Biochemist: A tryptophan sits on a strand of our target, an acylphosphatase from Burkholderiales, just past a loop containing aspartate, glycine and proline. The binder is a 65-residue minibinder.

Target: MNPGDKNEAIECRLVRLRGRVQGVGYRDACLHHARAKGITGWVRNRADGSVEAMLQGSRRELDAMCNWLRDGVPGAWVDALELTQVPPPFDRLDRFERLPSL

Starting binder: DIEQLLAALSEEDRRRVKRMARALMERAEAEEGGRFSAETAEARRNKFLLLAYRMLRRERAREAQ

The predicted pose of the binder on its target:
Amino acid sequence: MNPGDKNEAIECRLVRLRGRVQGVGYRDACLHHARAKGITGWVRNRADGSVEAMLQGSRRELDAMCNWLRDGVPGAWVDALELTQVPPPFDRLDRFERLPSL
Amino acid sequence: DIEQLLAALSEEDRRRVKRMARALMERAEAEEGGRFSAETAEARRNKFLLLAYRMLRRERAREAQ
Repeated sequence: MNPGDKNEAIECRLVRLRGRVQGVGYRDACLHHARAKGITGWVRNRADGSVEAMLQGSRRELDAMCNWLRDGVPGAWVDALELTQVPPPFDRLDRFERLPSL
Repeated sequence: DIEQLLAALSEEDRRRVKRMARALMERAEAEEGGRFSAETAEARRNKFLLLAYRMLRRERAREAQ
């Protein structure tokens, strides 16, 4: 066991974004940004007009990602971001994907 | 047209305008109790975006002096 492995713990967050978030390129912007930042997970549209995402990364990475989700997508307007921490154990994801709409 | 104004900004300034607009909307809602508006959500959003945009433009003009 290597005592020097003090890497930040990986967190998992489920977020729901409401507002002007569908039909404005939100999922593709989210996909591109997450991959550029090394965040894994997925993003999808929901039938109620919201966007749902699962995000995995360090706390610092996920805080920055959520801040970006609020105001970073051109043409979008986020009225609310609902965040749920997913407690361990959770399946670790190795990429970021766009999932089919539900 | 507000979308055209925002599209001409850098990504950083566009995000800043959105953050400023959200803060202004939150303050207005707190002062009014959130019930006074007959505006559509889109009209209200655009009003505060334009206000924030104008504030950013004034800030940039002062910085250039």

How do they meet?

Structural biologist: The structures and binding effects here, however believable, are computed rather than measured. That tryptophan, Trp77, is surrounded by the binder's Lys18, Arg22 and Met25 from helix 2 and Arg45 and Leu49 from helix 3. Binder Arg15 and Arg19 form salt bridges with target Asp71, while Lys18 and Arg22 hydrogen-bond to the target's backbone. We compare each binder mutant with the reference, the best design so far.

Biochemist: What does R19E do, in helix 2?

Structural biologist: It is predicted to be harmful. Arg19 lies against target Asp71 and pairs with its charge, whereas the mutant has no reliable placement on the target. Glutamate probably turns that attraction into repulsion.

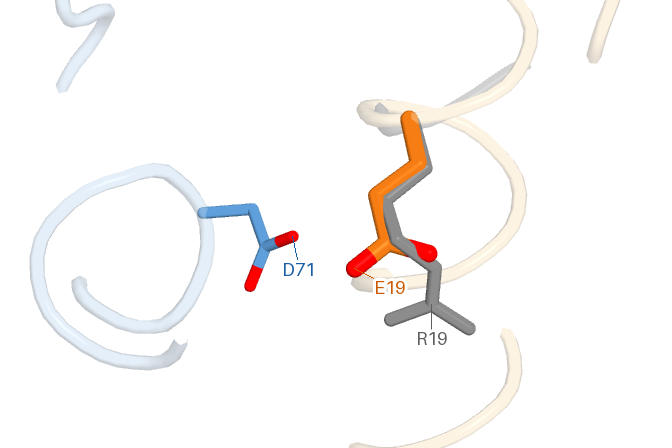
R19E laid onto the earlier design's pose near Asp71, with the old side chain gray, the new one orange and target residues blue. The close-ups each come from a single predicted structure, whose polar contacts are dashed; the text counts only contacts that most of the models share.

Biochemist: And E11P, in the same helix?

Structural biologist: Predicted affinity falls. Glu11 only grazes target Trp68, yet with proline the complex cannot be modelled convincingly. Proline lacks a backbone amide hydrogen, so it may disturb the helix that carries so much of the interface.

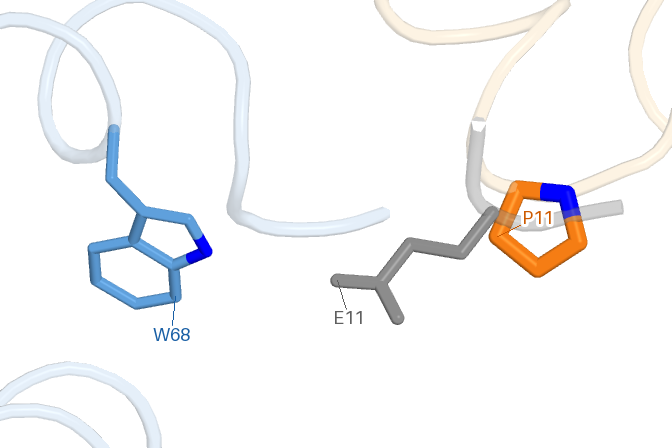
E11P beside target Trp68.

Biochemist: What about E11Y?

Structural biologist: It scores level with the reference. Tyrosine hydrogen-bonds to target Trp68 and the Gly72 backbone, and rests against Gly72 and Pro74. That is more contact than glutamate makes, but it brings no predicted gain, so Glu11 stays.

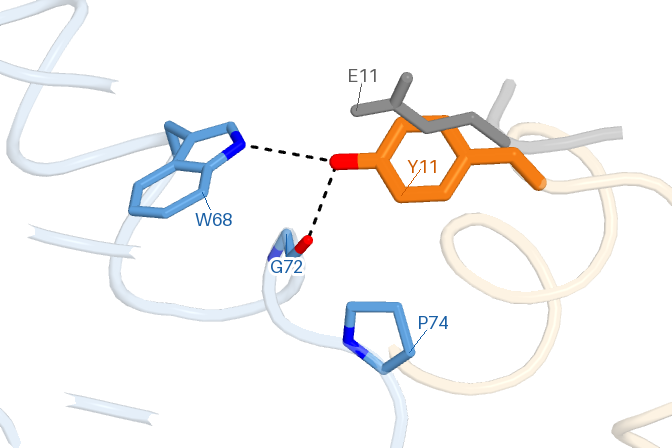
E11Y with target Trp68, Gly72 and Pro74.

Biochemist: How does R15Y fare, further along helix 2?

Structural biologist: It scores below the reference. Arg15 stretches across target Trp68, Asp71 and Gly72, forming a salt bridge with the aspartate. The mutant's pose is uncertain, and I infer that a rigid, neutral ring cannot replace that combination of reach and charge.

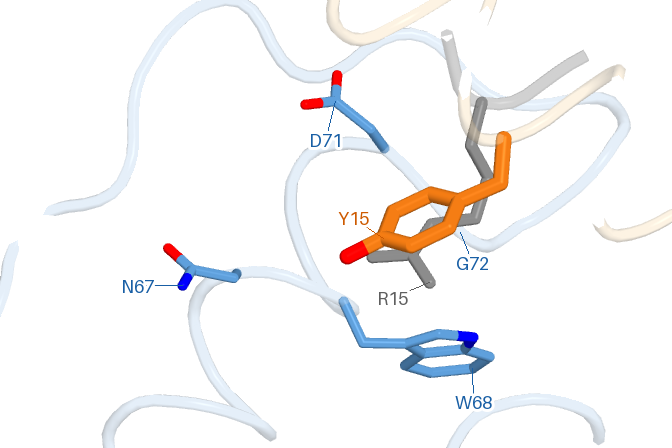
R15Y with target Asn67, Trp68, Asp71 and Gly72.

Biochemist: And R15K?

Structural biologist: It is inferior by the score, again without a trustworthy pose. Lysine keeps the positive charge, so charge alone seems insufficient. Arginine's broad, flat guanidinium group may be better at covering this surface while pairing with target Asp71.

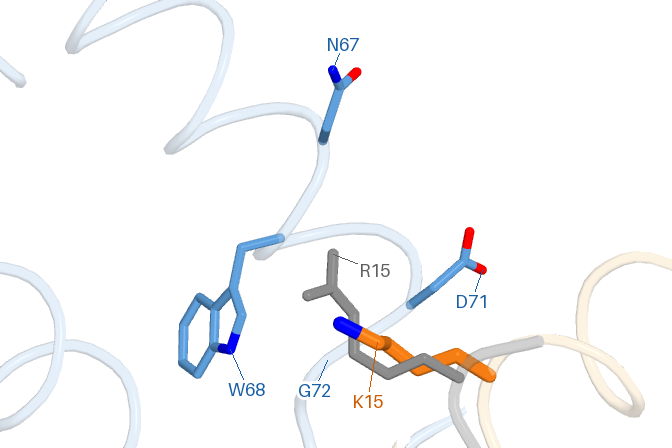
R15K with target Asn67, Trp68, Asp71 and Gly72.

Biochemist: What happens with M25L, also in helix 2?

Structural biologist: It is predicted to be harmless, though no improvement. Met25 sits against target Trp77, which leucine only brushes, and binder Arg22 loses its hydrogen bond to the Val78 backbone. The position seems to tolerate some loosening, but we keep methionine.

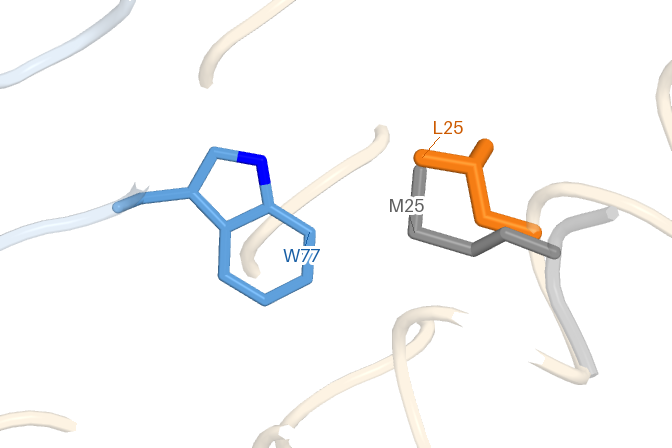
M25L beside target Trp77.

Biochemist: Take R14Q, on that same helix.

Structural biologist: Predicted affinity drops. Arg14 makes only glancing contact with target Pro74, but the glutamine mutant has no dependable binding position. So light a contact does not explain the result.

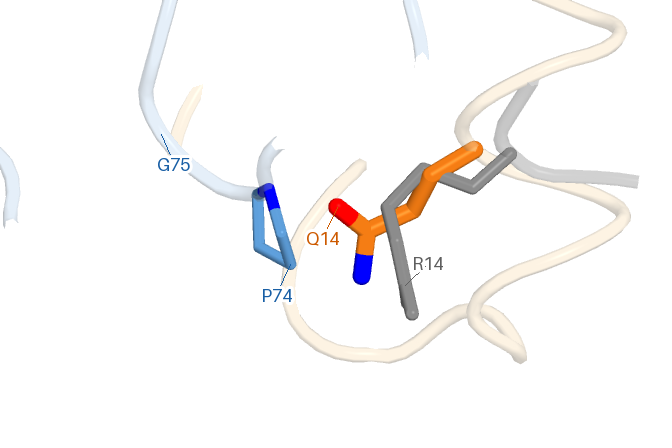
R14Q near target Pro74 and Gly75.

Biochemist: And R22Q?

Structural biologist: That mutation is predicted to be harmful. From helix 2, Arg22 hydrogen-bonds to the backbone of target Arg70 and Val78 and leans on Trp77. The mutant's placement is unresolved. Glutamine can donate hydrogen bonds too, but it is probably too short to span those sites.

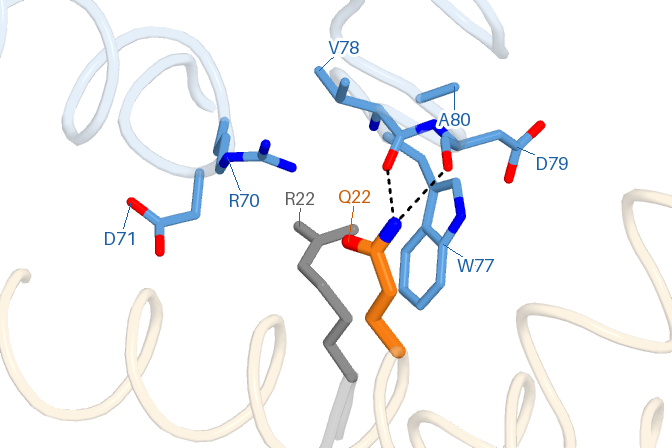
R22Q with target Arg70, Asp71, Trp77, Val78, Asp79 and Ala80.

Biochemist: Over in helix 1, what does E3Y do?

Structural biologist: Predicted affinity rises, and this mutant becomes the reference. Glu3 forms a salt bridge with target Arg20, while tyrosine instead lies against Arg20 and Gly75. Binder Glu11 also gains a hydrogen bond to Trp68. An exposed ion pair competes with water, so covering this patch with a ring may be worth more.

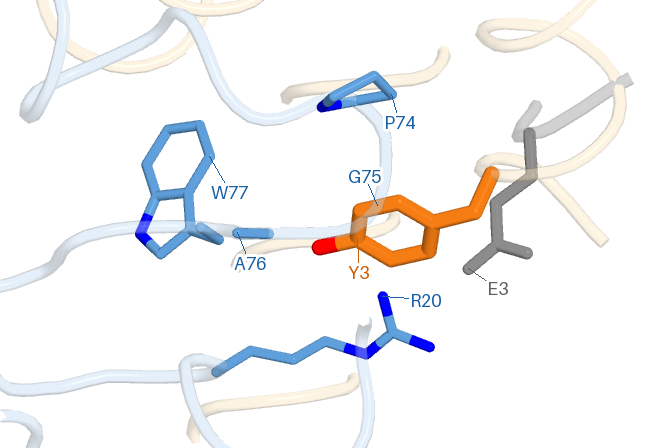
E3Y with target Arg20, Pro74, Gly75, Alanine76 and Trp77.

Biochemist: With Tyr3 in place, what about R45A in helix 3?

Structural biologist: It scores far below the reference. Arg45 lies against target Trp77, and with alanine no credible pose emerges. A long arginine can cover an indole ring in a way a methyl group cannot, so the mutation probably removes an important support around the tryptophan.

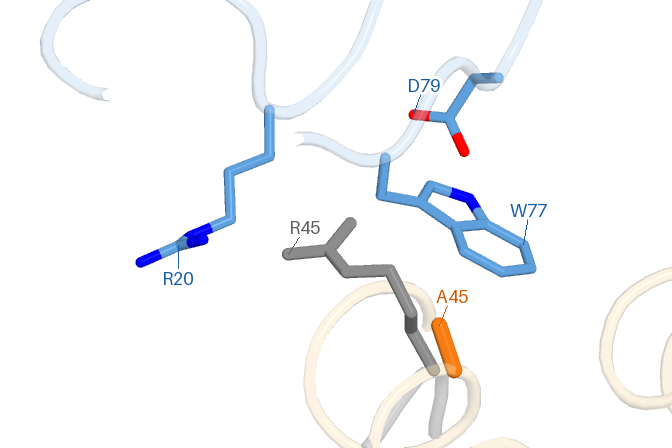
R45A laid onto the earlier design's pose, with target Arg20, Trp77 and Asp79.

Biochemist: What does R15A give?

Structural biologist: It is inferior by the score. Alanine scarcely reaches target Asp71 and gives up arginine's salt bridge and its contacts with Trp68 and Gly72. Binder Arg19 also loses its salt bridge to Asp71. Arg22 forms one instead, apparently without making up the difference.

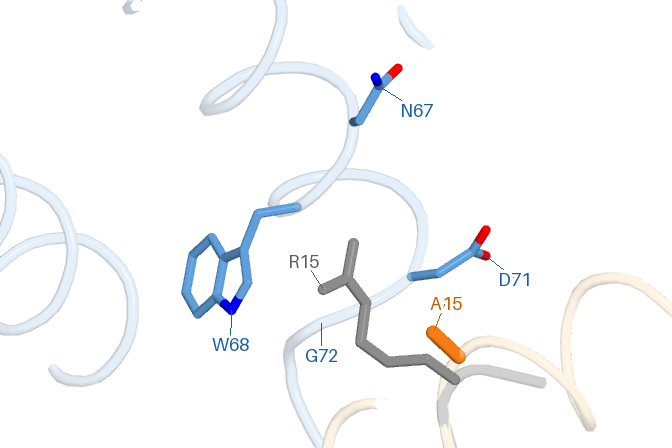
R15A with target Asn67, Trp68, Asp71 and Gly72.

Biochemist: And D1N, at the binder's amino terminus?

Structural biologist: Predicted affinity is essentially unchanged. Neither aspartate nor asparagine makes lasting contact with the target from this loop position, which is presumably why removing the charge matters little. Asp1 stays.

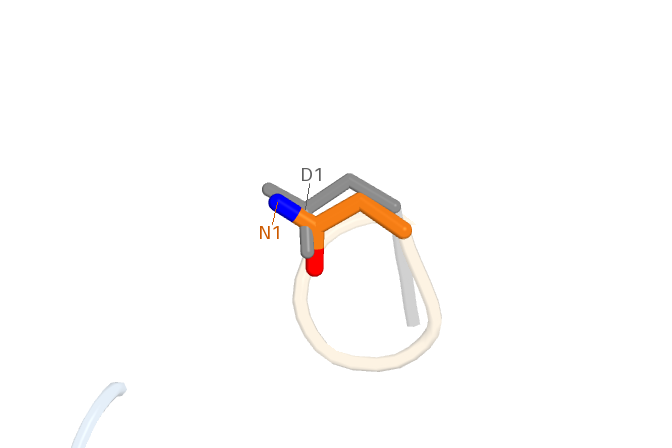
D1N, with no target residue close enough to be drawn.

Biochemist: How does Y3F compare?

Structural biologist: It scores far above the reference and replaces it. Phenylalanine keeps tyrosine's contacts with target Arg20 and Gly75 and also reaches Trp77. Without the hydroxyl, the ring may settle closer to the indole with no polar group to bury. The predicted gain comes even though binder Glu11 loses its hydrogen bond to Trp68.

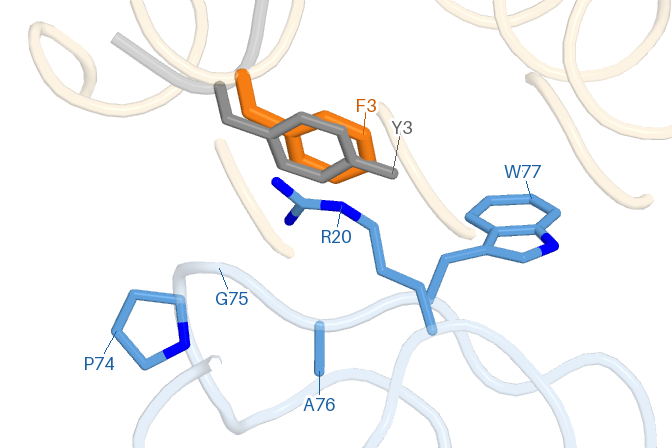
Y3F with target Arg20, Pro74, Gly75, Ala76 and Trp77.

Biochemist: What does R14Q do alongside Phe3?

Structural biologist: It is predicted to be harmful here too. Arg14 now rests on target Pro74, whereas glutamine only skims Pro74 and Gly75. Binder Arg15 loses its salt bridge to Asp71, and Arg19 no longer presses against that residue. Glu11 gains contact with Pro74 and Arg22 pairs with Asp71, but the rearrangement seems a poor exchange.

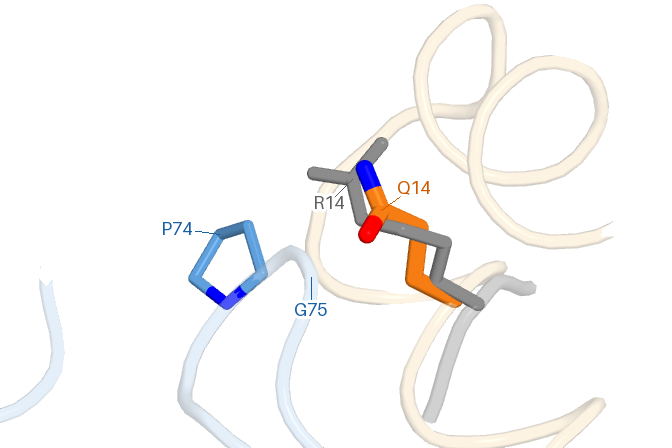
R14Q in the Phe3 design, near target Pro74 and Gly75.

Biochemist: And R14Y?

Structural biologist: It is predicted to be helpful and becomes the reference. Tyrosine lies against target Gly72 as well as Pro74, and hydrogen-bonds to the Gly72 backbone. Binder Glu11 regains its hydrogen bond to Trp68 and Lys18 now contacts Pro74, while Arg19 loses its packing against Asp71 but keeps the salt bridge. Aromatic rings pair well with proline, and glycine leaves the backbone accessible, which may explain why tyrosine suits this loop.

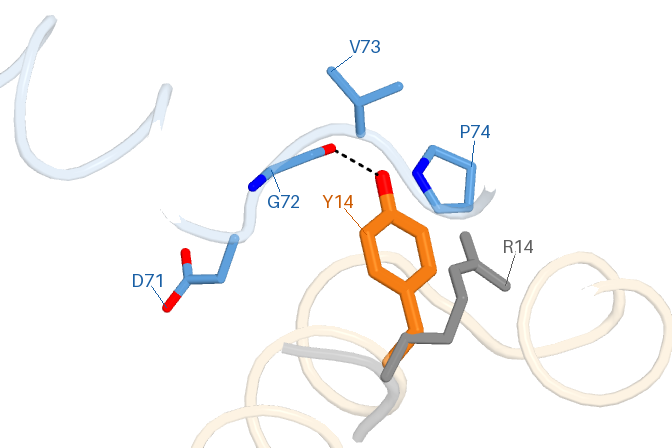
R14Y with target Asp71, Gly72, Val73 and Pro74.

Biochemist: With Phe3 and Tyr14, what does R19A do?

Structural biologist: Predicted affinity falls sharply. Arg19's remaining contact is its salt bridge with target Asp71, and the alanine mutant cannot be placed with confidence. Alanine introduces no repulsion, so this result and R19E together suggest that the attraction itself matters.

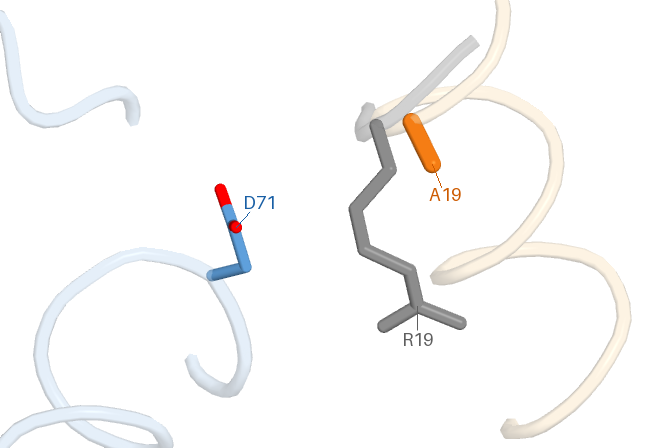
R19A near target Asp71.

Biochemist: Which design comes out best overall?

Structural biologist: The one carrying E3F, reached through tyrosine, and R14Y. It scores far above the starting binder, and its interface is predicted with confidence.

Final binder: DIFQLLAALSEEDYRRVKRMARALMERAEAEEGGRFSAETAEARRNKFLLLAYRMLRRERAREAQ

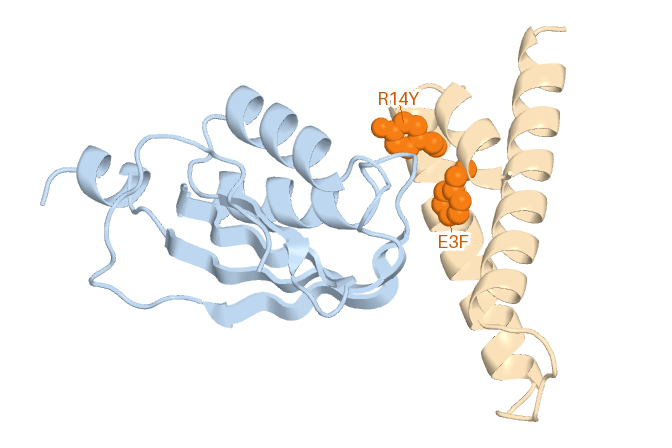
The whole final complex, with the target pale blue, the binder pale orange and side chains that differ from the start as orange spheres.

Biochemist: So what does this target want from a binder?

Structural biologist: The predictions favor enclosing target Trp77 and covering the loop before it. At binder position 3 they favor phenylalanine over tyrosine, and tyrosine over glutamate, against target Arg20, Gly75 and Trp77. At position 14 they favor tyrosine against Gly72 and Pro74.

They also favor arginines at binder positions 15 and 19 for target Asp71, at 22 for the backbone of Arg70 and Val78, and at 45 for Trp77, even though Arg45 sits near the like charge of target Arg20. Binder Lys18, which hydrogen-bonds to the backbone of Val73 and Ala76, and Leu49, which touches Trp77, belong to the interface but are untested.

Binder position 1 tolerates asparagine, 11 tyrosine and 25 leucine, without predicted benefit. The changes to avoid are proline at 11, glutamine at 14, and shortening, neutralizing or reversing the charge of those interface arginines, since even lysine at 15 is predicted to weaken binding.